User: The target is a host attachment protein from Gammaproteobacteria, and the binder is an antibody Fv.

Target sequence: MSNQWIVVSDAARARLFSRDAEHKLTLVDTLKHNESEAHEGDLRTGGKGEIHDSGGSGQHQADPQTTTSEKHADIFAKQVTDRLKSGLNDDAFKELVIVADPSFLGRLRDHMDNPLRDTVRKTLDKNWAQHDQQQIEKQLDNQL

Starting Fv: VH: QVQLQESGPGLVAPSQSLSITCTVSGFSLSDYAVNWVRQPPGKGLEWLGMIGTGGGALYNSALKSRLSISKDNSKSQVFLKMNSLHTDDTARYYCARDSKDSFGYWGQGTTLTVSS VL: DIVLTQSPASLSASVGETVTITCRASGNAGNFLAWYQQKQGKSPQLLVYSASKLADGVPSRFSGSGSGTQYSLKINSLQPEDFGSYYCQHLIFGFATFGGGTKLEIK

What is the site like?

Expert: It combines a helical face, from Pro102 through Leu105 to Arg109, with a stretch from Arg117 to Lys126 that includes a strand. Nonpolar residues such as Ile98, Met112 and Val120 lie among charged ones. All structures here are predicted, and the binding outcomes are computed from them, not measured.

HC and LC mark the binder's heavy and light chain residues, and unmarked residues are the target's. Numbering is sequential along each chain.

User: LC Asn28, in CDR-L1, rests against Asp118. What does LC Asn28 to Lys do?

Expert: The replacement is computed to be neutral, so the starting design remains the incumbent, the best so far, on which each mutant is built and against which it is judged. Lysine still lies against Asp118 but forms no salt bridge, which may be why its positive charge adds nothing.

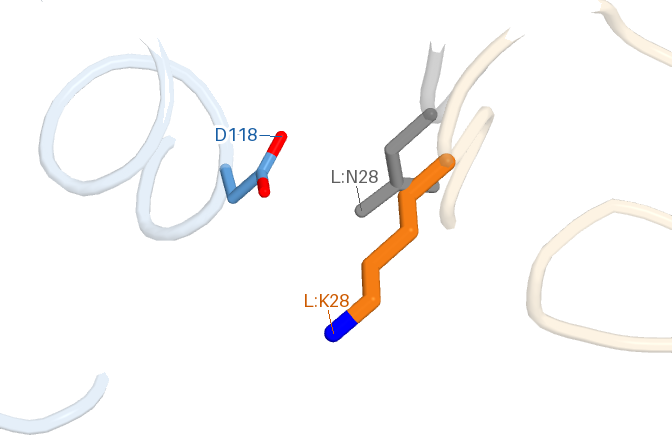
LC Asn28 to Lys beside Asp118, with the old side chain gray, the new one orange and the target blue. These views use one predicted model apiece and draw its polar contacts as dashes; the text goes by what most predictions agree on, which may be fewer bonds.

User: LC Phe93, in CDR-L3, nestles among Ile98, Leu105, Arg109, Met112, Val120 and Thr123, with a backbone hydrogen bond to Thr123. What about LC Phe93 to Tyr?

Expert: This mutant is computed to be unfavorable and is dropped. Tyrosine keeps most of those neighbors but loses Ile98 and the hydrogen bond. Its hydroxyl is probably hard to accommodate in a largely nonpolar pocket.

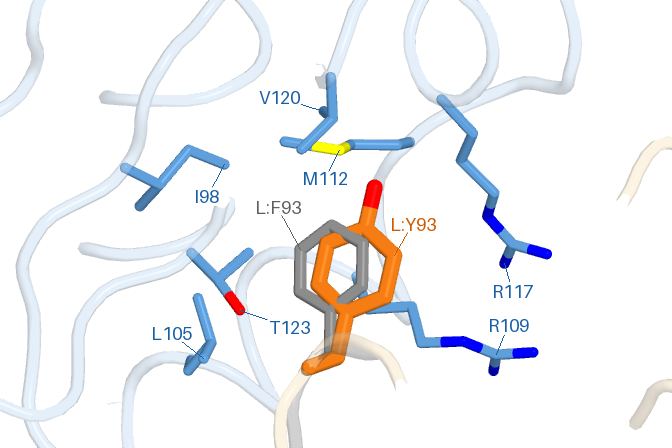
LC Phe93 to Tyr among Ile98, Leu105, Met112 and Thr123.

User: HC Asp31, in CDR-H1, only grazes Lys126. How does HC Asp31 to Asn fare?

Expert: It makes no appreciable computed difference, and the incumbent stays. Asparagine grazes Lys126 too, so the position seems too peripheral for its charge to matter.

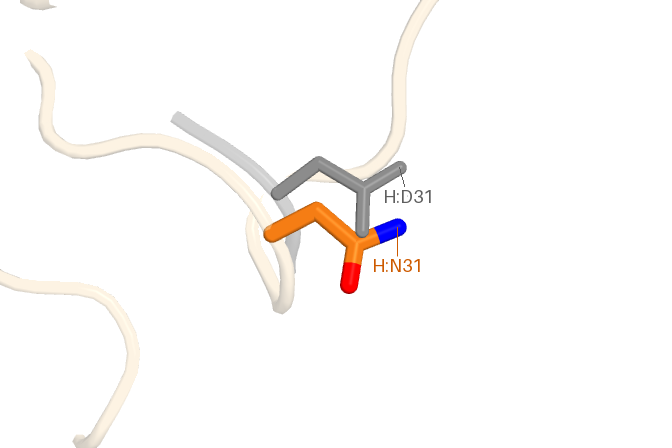
HC Asp31 to Asn, with no target residue near enough to draw.

User: LC Ile92, in CDR-L3, touches Val120 and Thr123. What happens with LC Ile92 to Phe?

Expert: That is computed to be favorable, and the mutant becomes the incumbent. The pose shifts, the ring meets Arg117 and Val120, and LC Phe93 gives up its backbone hydrogen bond to Thr123. A broad, flat ring may cover the valine and the long arginine side chain well enough to outweigh that loss.

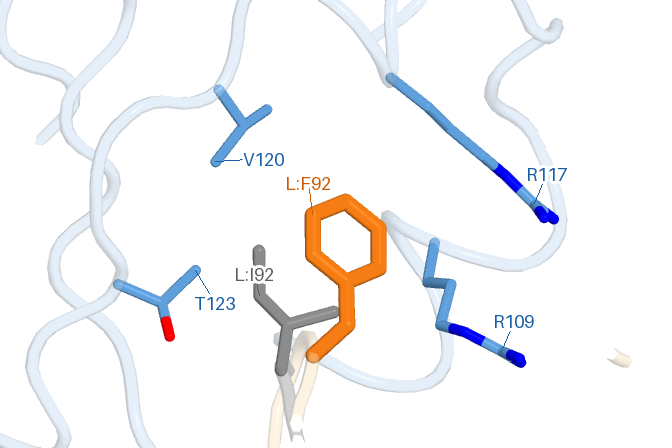
LC Ile92 to Phe with Arg109, Arg117, Val120 and Thr123.

User: HC Ala57, in CDR-H2, has no consistent contact with the target. What about HC Ala57 to Thr?

Expert: Threonine is computed to be favorable and is carried forward. It only brushes Ser103, so the contacts do not explain the gain.

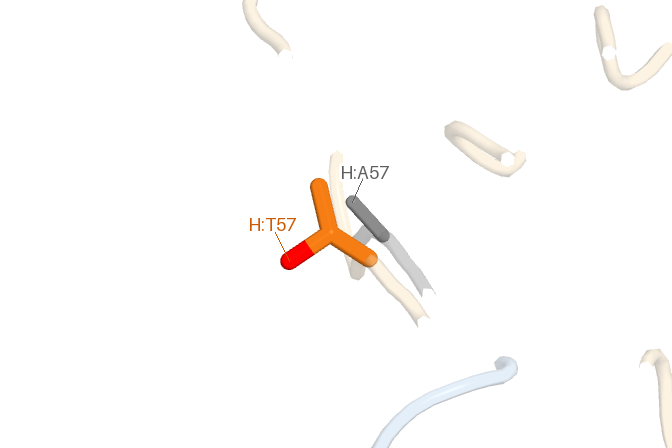
HC Ala57 to Thr, with no target residue within drawing range.

User: One mutant combines HC Ala33 to Gly in CDR-H1, HC Gly56 to Ser in CDR-H2 and HC Lys100 to Gln in CDR-H3. The alanine lightly touches Asp125, the glycine Asp101 and Pro102, and the lysine Lys122. What is the result?

Expert: The combination is computed to be favorable, and all three join the incumbent. HC Ser56 sits against Ser103 and hydrogen bonds to its backbone and to Asp101. HC Gln100 lies along Leu124 and hydrogen bonds to the backbone of Asp125. HC Gly33 makes no lasting contact, while LC Phe32 picks up contact with Val120. The new hydrogen bonds plausibly help, but no single replacement can be credited.

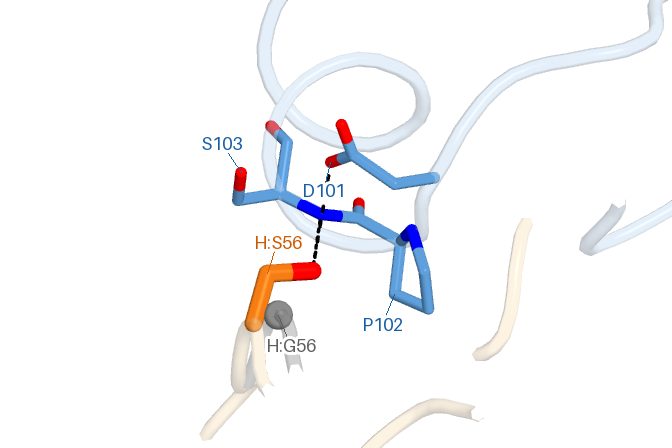
HC Gly56 to Ser beside Asp101, Pro102 and Ser103.

User: LC Phe95, in CDR-L3, now covers Gly106 and Arg109. What does LC Phe95 to Pro do?

Expert: It is computed to be strongly unfavorable, so phenylalanine stays. The pose shifts and proline scarcely reaches Arg109, although HC Ser56 settles against Asp101. Glycine leaves room on a helix surface that a ring can fill; proline probably leaves that room empty and may also bend the loop.

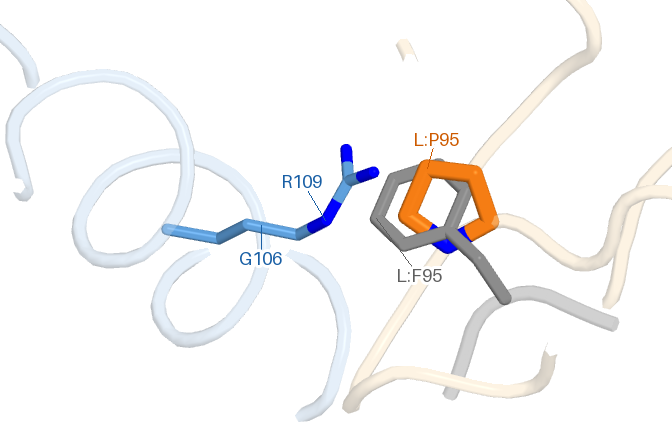
LC Phe95 to Pro with Gly106 and Arg109.

User: LC Phe93 still occupies its pocket, reaching Ile98 and Val120. How does LC Phe93 to Tyr fare in this incumbent?

Expert: Here the computed effect is strongly unfavorable, and the mutant is discarded. Tyrosine loses both Ile98 and Val120, and LC Phe95 comes off Gly106. The hydroxyl again seems to keep the ring from seating, this time disturbing a neighbor as well.

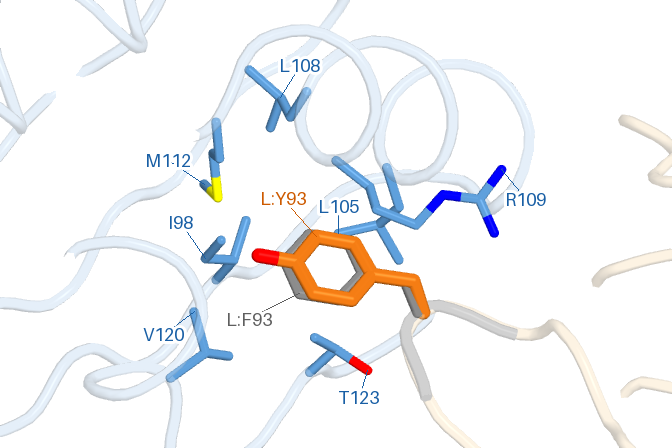
LC Phe93 to Tyr among Ile98, Leu105, Met112 and Val120.

User: What about HC Gly52 to Phe and HC Leu58 to Val, both in CDR-H2, with LC Phe92 to Trp? The glycine skims Pro102 and Asp125, the leucine leans on Pro102, and LC Phe92 now contacts Arg109, Arg117 and Val120.

Expert: Together they are computed to be highly unfavorable, and none is kept. No reliable pose emerges, so the new contacts are unknown. Crowding from the added rings is possible, but the cause cannot be isolated.

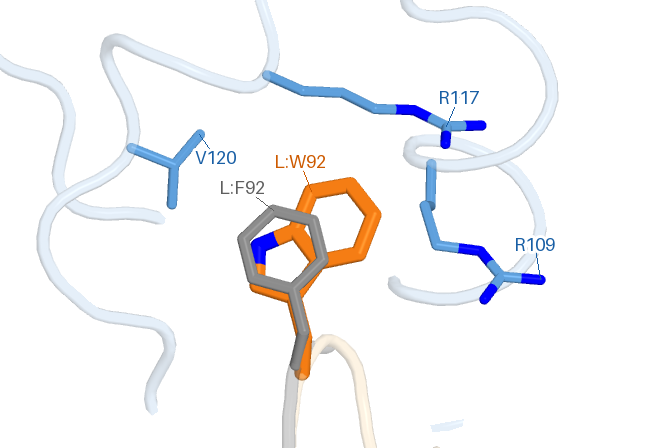
LC Phe92 to Trp, overlaid on the incumbent's pose, with Arg109, Arg117 and Val120.

User: Take HC Ser56 to Met, LC Phe92 to Tyr and LC Phe95 to Arg. The serine bonds to Asp101 and Ser103, and both old rings touch Arg109. What follows?

Expert: The incumbent stands, as this mutant is computed to be strongly unfavorable. It cannot be placed confidently on the target. Methionine lacks serine's hydroxyl, and the new arginine would bring positive charge near Arg109; either could contribute, as could the tyrosine.

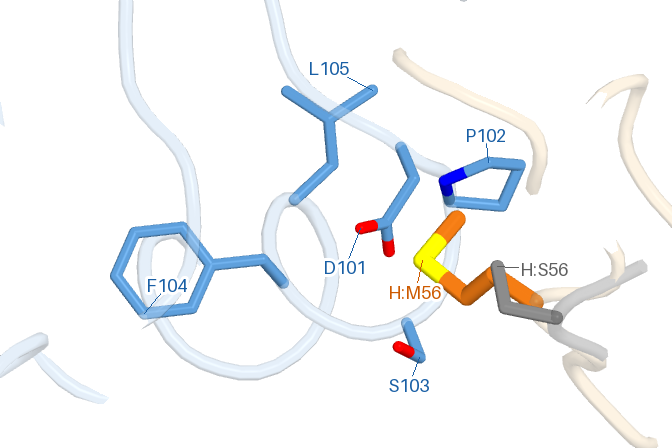
HC Ser56 to Met, overlaid on the incumbent's pose, near Asp101, Pro102 and Ser103.

User: And LC Phe93 to Ile, where the ring spans the pocket lined by Ile98, Met112 and Val120?

Expert: Isoleucine is computed to be unfavorable and is not adopted. It retains only Leu105 and Arg109, and LC Phe95 loses Gly106. Being nonpolar is apparently not enough without the ring's reach and shape.

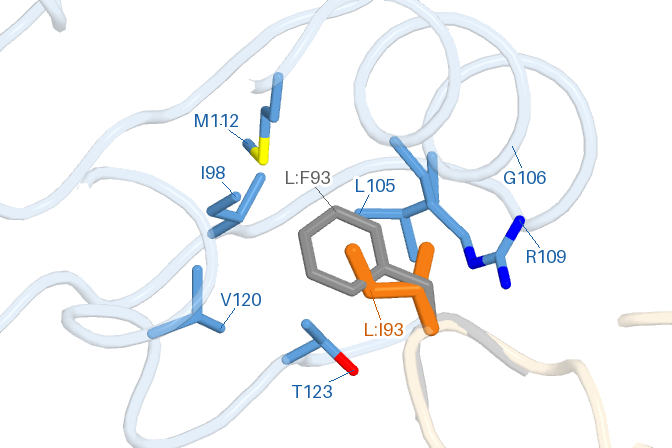
LC Phe93 to Ile among Ile98, Leu105, Arg109, Met112 and Val120.

User: HC Leu58 rests on Pro102. What does HC Leu58 to Tyr do alone?

Expert: Its computed effect is strongly unfavorable, so leucine remains. There is no trustworthy pose to read contacts from, but the space beside Pro102 may be too tight for a long, rigid ring.

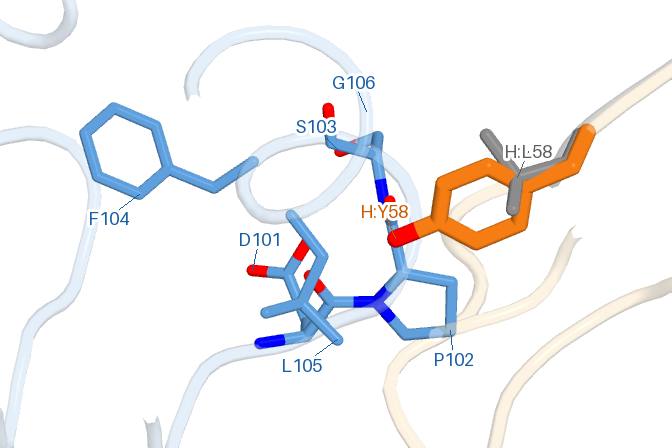
HC Leu58 to Tyr, overlaid on the incumbent's pose, beside Asp101 through Gly106.

User: Consider HC Ser56 to Asp, HC Gln100 to Lys and LC Phe92 to Leu. The serine engages Asp101 and Ser103, the glutamine Leu124 and Asp125, and the ring Arg109, Arg117 and Val120. How does that compare?

Expert: This set is computed to be highly unfavorable and is left behind. HC Asp56 touches Pro102 and hydrogen bonds to Ser103, but puts its negative charge close to Asp101. HC Lys100 has no stable contact, and LC Leu92 merely grazes Val120 and Thr123. LC Phe95 loses Gly106, while the binder's own HC Asp101 gains a salt bridge to Lys122. Repulsion and lost packing probably share the blame.

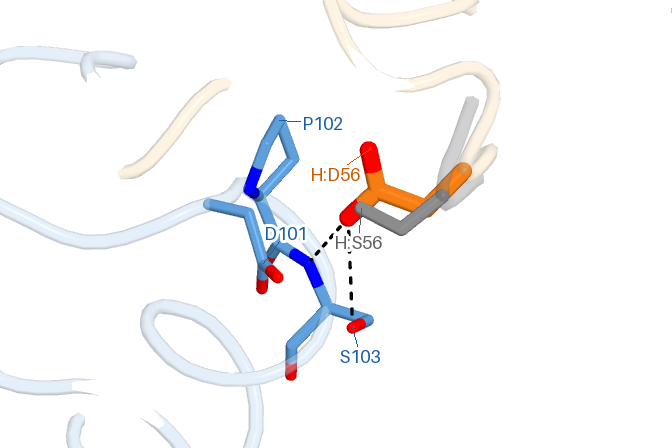
HC Ser56 to Asp with the target's Asp101, Pro102 and Ser103.

User: What about HC Ser56 to Val, LC Asn28 to Thr and LC Phe93 to Asn? The serine bonds to Asp101 and Ser103, LC Asn28 now hydrogen bonds to Asp118, and the ring fills its pocket.

Expert: Computed to be strongly unfavorable, this mutant is set aside, and its pose is uncertain. A small polar residue in the nonpolar pocket is a likely problem, and valine has no hydroxyl to offer, but the effects cannot be separated.

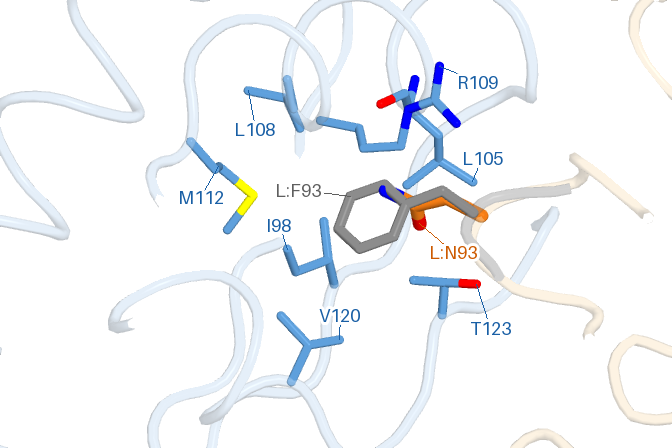
LC Phe93 to Asn, overlaid on the incumbent's pose, among Ile98, Leu105, Met112 and Val120.

User: HC Thr57 brushes Ser103. What comes of HC Thr57 to Ser?

Expert: The change is computed to be neutral, and threonine stays. Serine has no persistent target contact, and packing slips between LC Asn28 and Asp118 and between LC Phe32 and Val120, apparently at little cost.

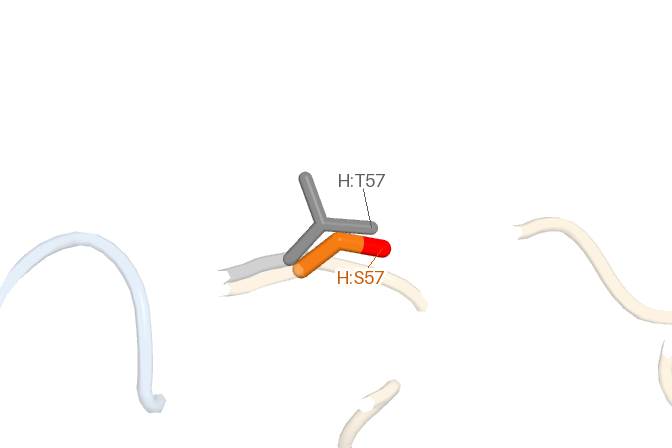
HC Thr57 to Ser, with no target residue close enough to show.

User: And HC Thr57 to Met, starting from the same light contact with Ser103?

Expert: The computed outcome is about level, leaving the incumbent in place. Methionine also brushes Ser103, and LC Phe32 loses Val120. The position seems tolerant, though why threonine improves on alanine remains unexplained.

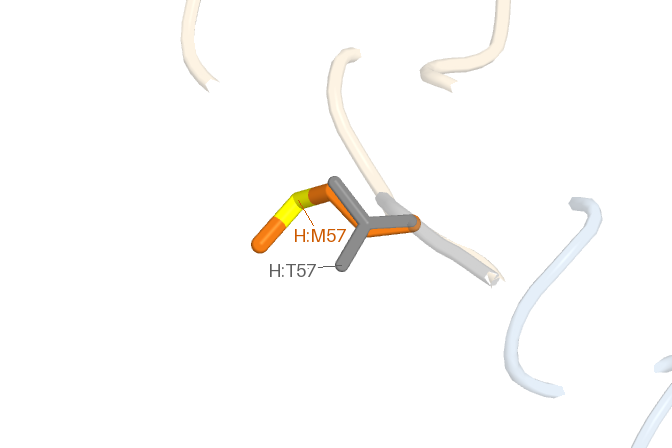
HC Thr57 to Met, with no target residue near enough to appear.

User: What of LC Asn28 to Leu, LC Phe32 to Lys and LC Phe92 to Gln? The asparagine bonds to Asp118, LC Phe32 in CDR-L1 covers Val120 and Arg121, and LC Phe92 meets Arg109, Arg117 and Val120.

Expert: These replacements are computed to be strongly unfavorable and are not kept. LC Leu28 touches Asp118 without a hydrogen bond, LC Lys32 bonds to the backbone of Val120, and LC Gln92 hardly reaches Arg117. LC Phe93 gains Arg117 but loses Ile98 and Thr123. Stripping the aromatic cover around Val120 plausibly loosens the whole patch, though no one replacement is isolated.

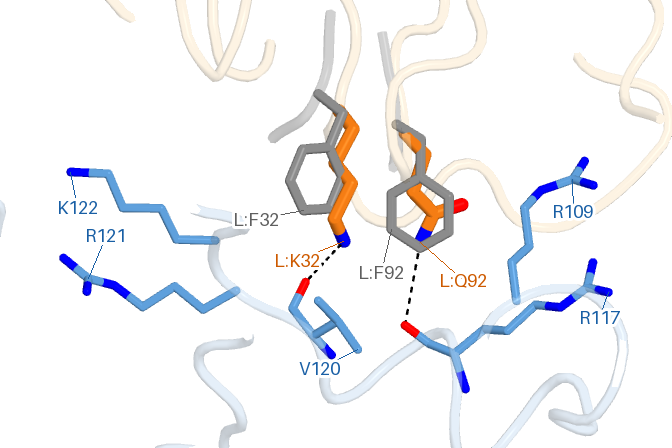
LC Phe32 to Lys and LC Phe92 to Gln with Arg109, Arg117, Val120 and Arg121.

User: Which design is best overall?

Expert: It is the incumbent carrying HC Ala33 to Gly, HC Gly56 to Ser, HC Ala57 to Thr, HC Lys100 to Gln and LC Ile92 to Phe. It is computed to be far more favorable than the start, with a confidently predicted interface.

Its sequence: VH: QVQLQESGPGLVAPSQSLSITCTVSGFSLSDYGVNWVRQPPGKGLEWLGMIGTGGSTLYNSALKSRLSISKDNSKSQVFLKMNSLHTDDTARYYCARDSQDSFGYWGQGTTLTVSS VL: DIVLTQSPASLSASVGETVTITCRASGNAGNFLAWYQQKQGKSPQLLVYSASKLADGVPSRFSGSGSGTQYSLKINSLQPEDFGSYYCQHLFFGFATFGGGTKLEIK

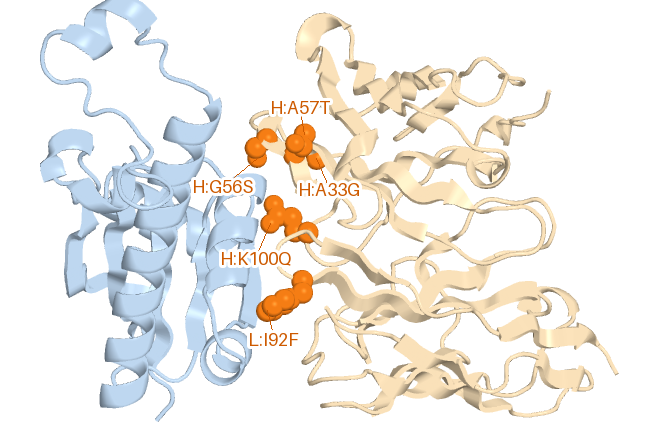
The whole final complex, with the target pale blue, the binder pale orange and the side chains that differ from the start as orange spheres.

User: What does this target want from a binder?

Expert: The predictions favor an aromatic cluster from CDR-L3: LC Phe93 reaching Ile98 in the nonpolar pocket, LC Phe95 over Gly106 and Arg109, and LC Phe92 against Arg109, Arg117 and Val120. Single replacements support phenylalanine at each. Around them, LC Phe32 covers Val120 and Arg121, and LC Asp1, never varied, forms a salt bridge with Arg109.

On the heavy chain, they favor uncharged hydrogen bonding side chains, with HC Ser56 at Asp101 and Ser103 and HC Gln100 at the backbone of Asp125, although that evidence comes from combined replacements. HC Leu58 supplies a moderately sized nonpolar contact on Pro102. HC Met50 also rests on Pro102 and HC Thr53 bonds to Asp125, but neither is tested.

The predictions tolerate the variations tried at HC Asp31 and HC Thr57. They argue against tyrosine or isoleucine in place of LC Phe93, proline in place of LC Phe95 and tyrosine in place of HC Leu58. Less directly, they discourage negative charge beside the target's Asp101 and polar substitutes for the rings around Val120.